The site considered here, on a ChrR-like cupin domain-containing protein from Myxococcia, poses a mixed chemical problem. Aromatic rings and prolines offer nonpolar surface, but they lie among polar side chains and exposed backbone groups, and a binder that covers these must make up for the water it displaces.

The target sequence is MATYTSDKSYTAQTEDMPWACAPTAGISFKSLRFDPLTGAGAVLIHMTPNSVYPRHIAHGGMDLLVVDGSVTYIGSLVGRGGFIHVPPGTEHEPTSASGCVLYATFAGKVENLHNLWSPRAPAAG

The starting design, a helical minibinder of 84 residues, is MSEKEKEEKREKEDIKLILKVEKKEEEVEKETDLDKKIKLAEEIVEMLREGAKTYYNSLSIKMISKLAQYKEYLKKLKEEKASQ

Predicted starting complex, target first:
Amino acid sequence: MATYTSDKSYTAQTEDMPWACAPTAGISFKSLRFDPLTGAGAVLIHMTPNSVYPRHIAHGGMDLLVVDGSVTYIGSLVGRGGFIHVPPGTEHEPTSASGCVLYATFAGKVENLHNLWSPRAPAAG
Amino acid sequence: MSEKEKEEKREKEDIKLILKVEKKEEEVEKETDLDKKIKLAEEIVEMLREGAKTYYNSLSIKMISKLAQYKEYLKKLKEEKASQ
């Protein structure tokens, strides 16, 4: 069981970690590192095809690397191995038509601009 | 109360919760009796399930990820007990 401690090196085989489903359909996470004092951390994000990551602000900025698939950021399609830099304070809402896995690191709090845990039922399929 | 003030209050509550969970994780690590270990892990899952109902910042991501990890850990402990 992986436990982050800010003062020590550690390793984790992320494929052995479970995906945690976000309340938003199509979004899941693996938390790799998180410092509750600063809000800094690192995550893997899984987005299913045609999903949208809800609008949010990265107060400390965010760097993303596309691990698998592709993501659209500000009209640019970024595929596997592609890098995205989000400046501090930027609002963004990435989308993924193909689905993707992203590695994201942030130096401060990431704030969602909507409460994503609304009790709304998903659209009938 | 403003939306910002409500979010800050929830964040403080979530920080308190994650610290309580971390303390209980230490109890799980020290516990050698499998039945007691299972009970402690079940308590952690329940604490995290209640705290993971809101999703408004990156601390929420930490909580849902830890919940997923503990659900798998609990499953493994129960499988170990069933094999005894």

The binder lays its third helix along the target's Pro18, Phe29, Ser31 and Phe34, while the preceding loop hydrogen-bonds to the backbone of target Asn112. All structures and binding outcomes here are computed, not measured. Each variant is built on the current lead and compared with it, and substitutions always refer to the binder.

K62H replaces a lysine in the third helix that rests against target Phe34. Carrying it, the binder is predicted to bind far better than the starting design. His62 keeps that contact and both packs against and hydrogen-bonds to target Ser31, although binder Ile64 loses its packing on Phe29. A compact ring with polar nitrogens probably suits adjacent aromatic and hydroxyl groups better than a flexible, charged chain does. This variant becomes the current lead.

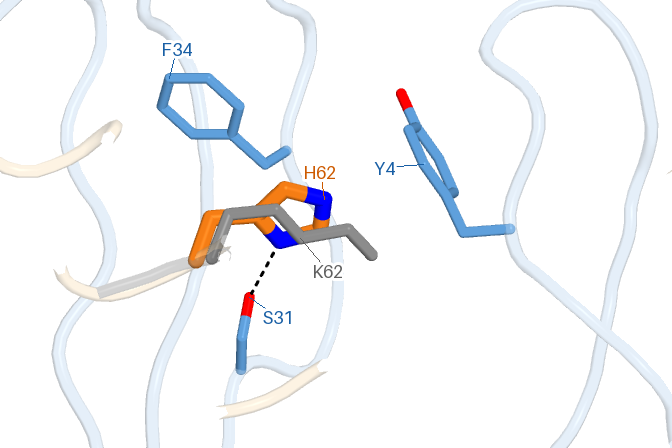
K62H beside target Tyr4, Ser31 and Phe34, with the old side chain in gray, the new one in orange and target residues in blue. Here and below, any dashes link polar atoms that lie close in one sampled model; the text follows the consensus of the predictions, so the two can differ.

T54I/I64Q alters a loop threonine that grazes target Trp117 and a third-helix isoleucine that grazes Ala20 and Cys21. After these substitutions, the modelled binder holds the target more loosely than the lead does. Ile54 reaches target Pro119 and Gln64 only brushes Ala20, while the binder shifts and its Tyr56 loses the backbone hydrogen bond to Asn112. That loss may explain the decline, but neither substitution can be singled out.

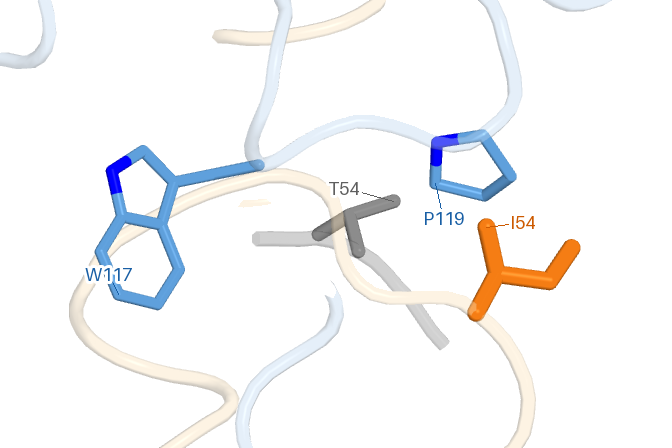
T54I with target Trp117 and Pro119.

Y55I changes a loop tyrosine that packs against target Ala22, Pro23 and Trp117 and hydrogen-bonds through its backbone to Asn112. For predicted binding, the substitution is inconsequential, and it is not retained. Ile55 preserves these contacts, so a branched aliphatic group seems adequate in this arrangement of the loop.

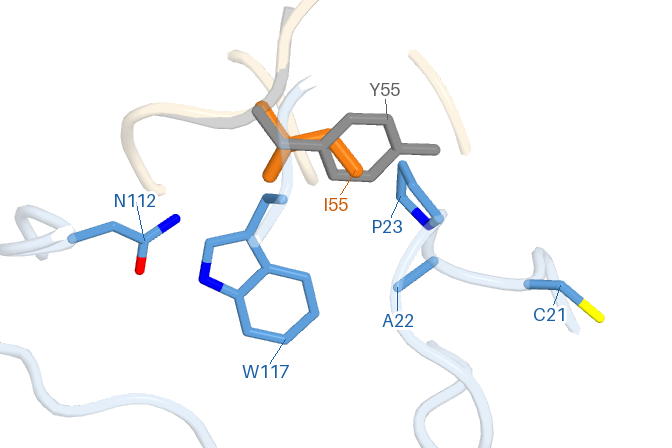
Y55I among target Cys21, Ala22, Pro23, Asn112 and Trp117.

N57T alters a loop asparagine lying against target Lys109. Modelling suggests that the binder retains its affinity. Threonine, also small and polar, makes the same contact, and the lead stays as it is.

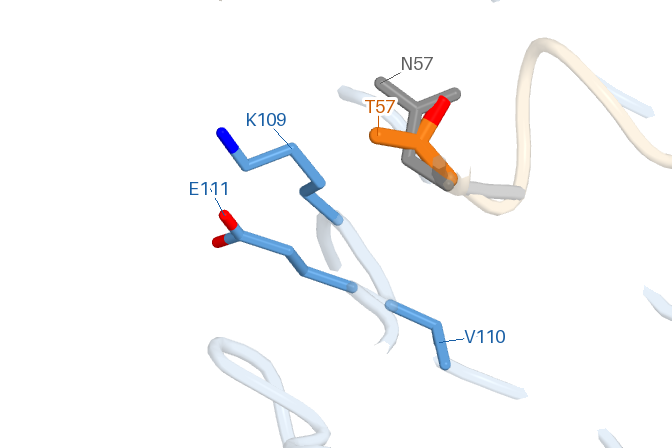
N57T next to target Lys109, Val110 and Glu111.

Y55I/Y56L combines the isoleucine at 55 with replacement of Tyr56, whose backbone bonds to that of target Asn112. Given this pair, the model expects diminished binding. Leu56 keeps a backbone hydrogen bond to Asn112 and packs on that residue and Trp117, but Ile55 gives up the contacts of Tyr55 and merely brushes target Asn115. Since Y55I alone is tolerated, the loop may be unable to stay seated when both rings go.

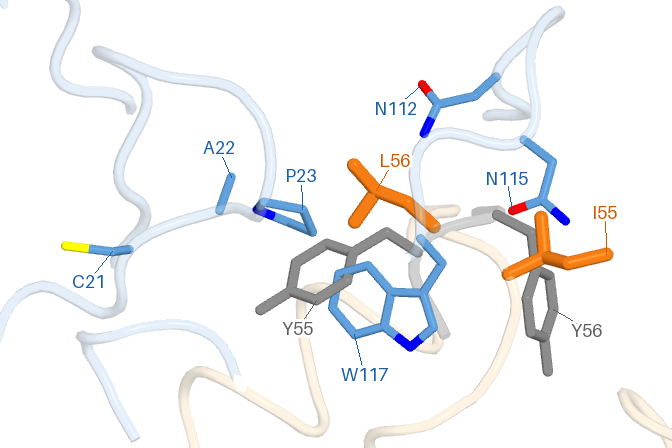
Y55I/Y56L with target Cys21, Ala22, Pro23, Asn112, Asn115 and Trp117.

E11D shortens a first-helix glutamate that forms a salt bridge with target Lys109. Should it be made, recognition is predicted to continue essentially unaltered. Aspartate maintains the bridge and binder Glu7 also pairs with the lysine, while packing gains and losses elsewhere appear to cancel. The lead keeps Glu11.

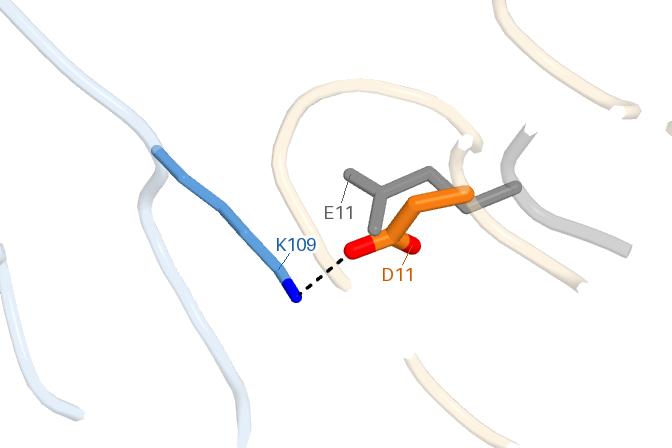
E11D facing target Lys109.

H62W/Y73L replaces the histidine that engages target Ser31 and Phe34, along with a third-helix tyrosine that packs on target Met1 and hydrogen-bonds to its backbone. Carrying both, the binder is expected to bind worse than the lead. Trp62 and Leu73 still pack on Phe34 and Met1 respectively, but the hydrogen bonds disappear and the binder's loop loses packing on Trp117 and Lys109. Nonpolar contact apparently fails to replace the polar interactions, though each position's share is unknown.

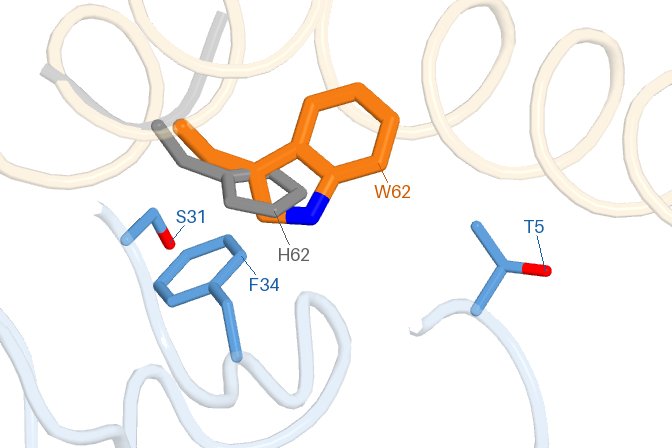
H62W near target Thr5, Ser31 and Phe34.

E72K reverses the charge of a third-helix residue resting on target Pro18. After the substitution, the binder is predicted to hold on about as tightly as the lead, which is kept. Lys72 retains the proline contact, presumably through its methylene groups, and adds a hydrogen bond to the backbone of target Asp16 without evident benefit.

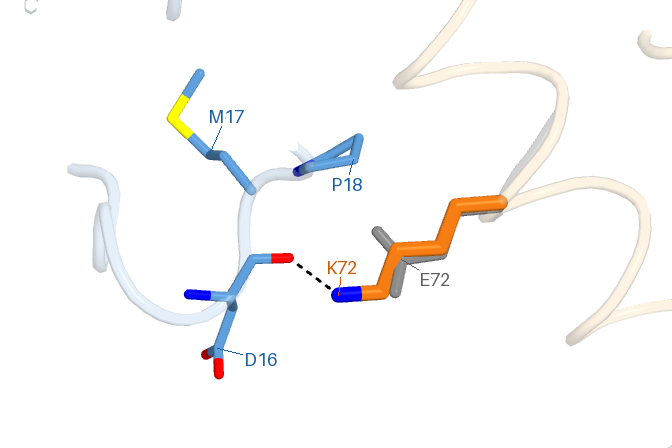
E72K beside target Asp16, Met17 and Pro18.

K53M changes a loop lysine that only skims target Trp117. Its computed effect on binding is negligible, and it is set aside. Met53 finds no lasting partner, suggesting that hydrophobicity offers little where a side chain does not engage the target.

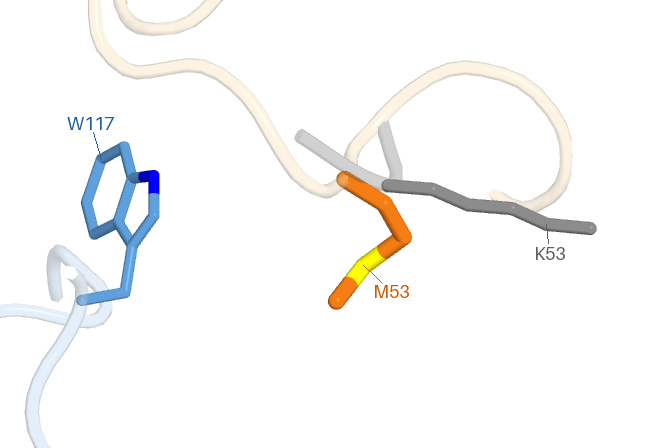
K53M and target Trp117.

Y56G removes the side chain from the loop residue whose backbone pairs with target Asn112. Modelling suggests that the binder loses affinity. Gly56 only grazes Asn112 and Trp117, the backbone bond is gone, and binder Tyr55 and Asn57 lose their packing on Trp117 and Lys109. Glycine's conformational freedom probably loosens the loop, showing how even a backbone contact can depend on the side chain.

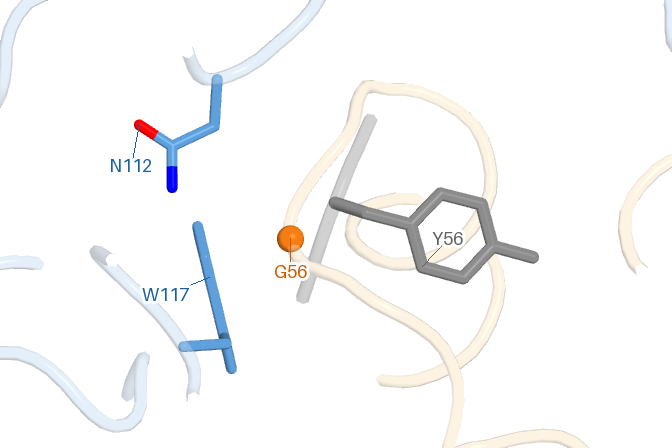
Y56G with target Asn112 and Trp117.

E22H replaces a first-helix glutamate that lies against target Pro36. Given this substitution, the model expects much the same binding, and the lead is unchanged. Histidine rests on the same proline, a contact that seems not to need a negative charge.

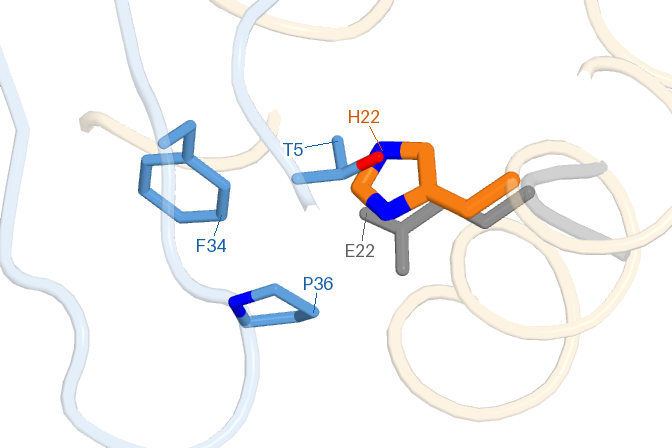
E22H near target Thr5, Phe34 and Pro36.

E7V/Y56L changes a first-helix glutamate with no lasting target contact, together with the tyrosine that pairs with the backbone of target Asn112. Should both be made, recognition is predicted to improve. Leu56 preserves the backbone pairing and packs on target Leu116 and Trp117. Binder Val7 and Arg10 also meet Trp117, while Tyr55 leaves it and now lies against target Pro23, Phe29 and Asn112. Nonpolar groups gathering around the indole plausibly account for the gain, although neither substitution is tested alone. The pair is carried forward with His62 as the current lead.

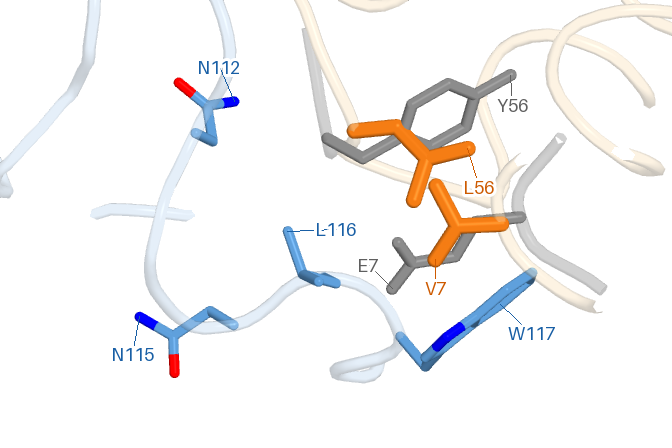
E7V/Y56L in the region of target Asn112, Asn115, Leu116 and Trp117.

R49K/Y55I alters a second-helix arginine that makes no sustained target contact, and the tyrosine now set against target Pro23, Phe29 and Asn112. Carrying this pair, the binder is predicted to bind worse than the lead. Lys49 likewise has no partner. Ile55 keeps Pro23 and the backbone bond to Asn112 but trades its other packing for Trp117, from which binder Arg10 and Thr54 withdraw. This rearrangement may be the cost.

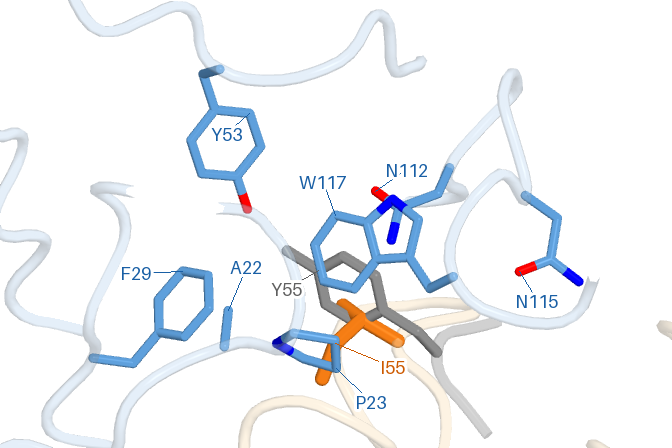
Y55I among target Ala22, Pro23, Phe29, Tyr53, Asn112, Asn115 and Trp117.

Y55I alone replaces the same tyrosine and leaves Arg49 intact. After it, the modelled binder holds on more loosely than the lead, so this substitution is sufficient for a decline. Ile55 packs only on target Trp117, which binder Arg10 and Thr54 again leave. Isoleucine is tolerated beside Tyr56 but fares worse in every variant with Leu56, suggesting that the tyrosine at 55 matters more once its neighbour is leucine.

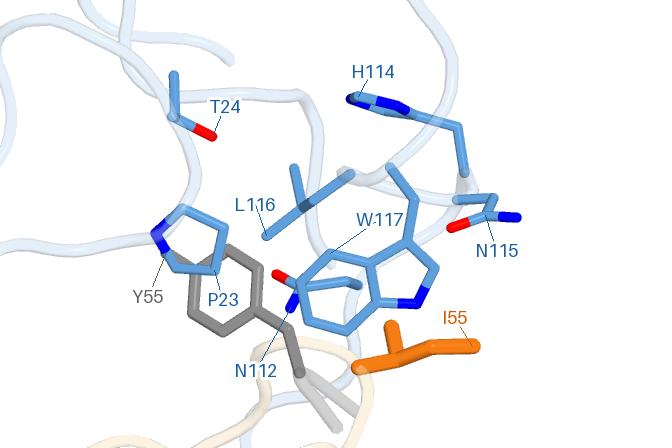
Y55I with target Pro23, Thr24, Asn112, His114, Asn115, Leu116 and Trp117.

E11D/I64L shortens the acid paired with target Lys109 and reshapes the isoleucine that lightly touches Ala20, Cys21 and Pro23. For predicted binding, the combination is very harmful. Asp11 keeps the salt bridge and Leu64 packs on target Trp117, but binder Glu22 leaves Pro36, Tyr55 leaves Phe29, and Gln69 loses its hydrogen bond to the backbone of Ser31. Leucine's different branching may unsettle the interface, as E11D is neutral in the earlier lead, but the two are not separated here.

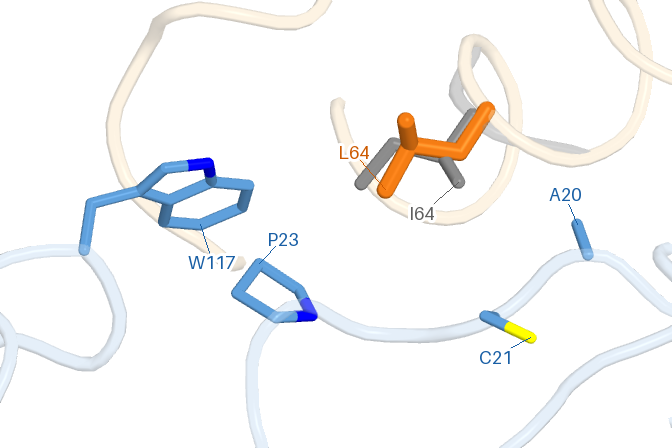
I64L beside target Ala20, Cys21, Pro23 and Trp117.

N57T again replaces the asparagine against target Lys109, now next to Leu56. Modelling suggests that the binder loses affinity. Thr57 still meets the lysine, but binder Arg10 and Thr54 lose their packing on Trp117. The local contact does not explain the outcome; perhaps this version of the loop accommodates a β-branched residue less readily.

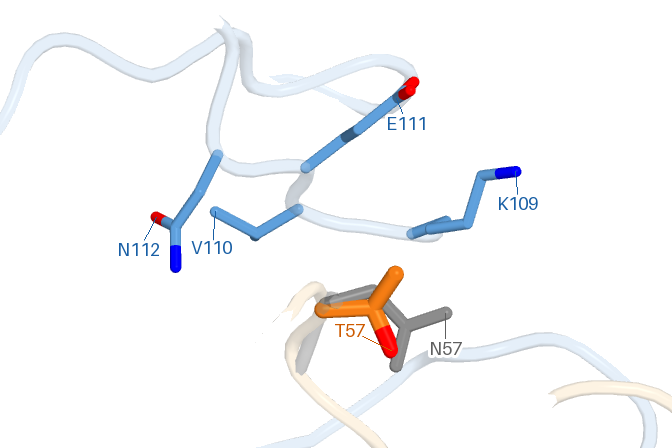
N57T next to target Lys109, Val110, Glu111 and Asn112.

The best design overall therefore carries E7V/Y56L/K62H. It is predicted to bind far better than the starting design, and its interface is modelled with confidence.

Its sequence is MSEKEKVEKREKEDIKLILKVEKKEEEVEKETDLDKKIKLAEEIVEMLREGAKTYLNSLSIHMISKLAQYKEYLKKLKEEKASQ

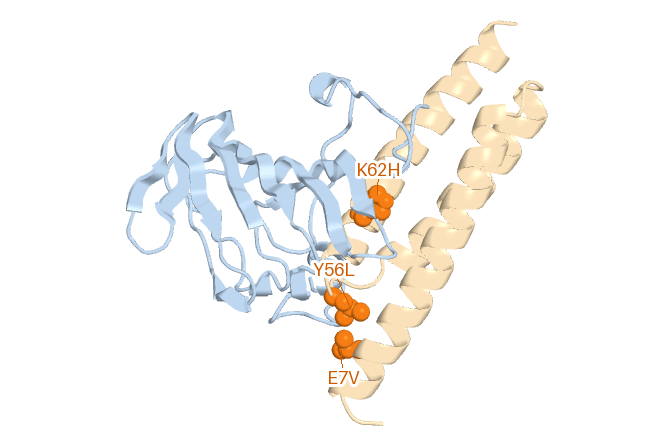
The final complex, with the target in pale blue, the binder in pale orange and side chains that differ from the start as orange spheres.

For this target, the predictions favor a binder that combines backbone hydrogen bonds with well-fitted packing. Binder residues 56 and 58 pair with the backbones of target Asn112 and Val110. In the third helix, histidine at 62 serves both target Ser31 and Phe34, flanked by nonpolar Leu59 and Ile61 on Phe34 and Phe29, and by polar Ser65 and Gln69 bonding to the backbone of Ser31. Aliphatic side chains at 7 and 56 are favored together around target Trp117, with tyrosine at 55 and asparagine at 57 to accompany them. An acid at 11 pairs with target Lys109, while positions 22, 53 and 72 appear permissive where tested.

The predictions weigh against glycine at 56 and against isoleucine at 55 or threonine at 57 alongside Leu56. They also discourage replacing His62 with tryptophan or Ile64 with glutamine or leucine, though that evidence comes only from paired substitutions. A substitution tolerated in one version of the loop cannot be assumed to be tolerated in another.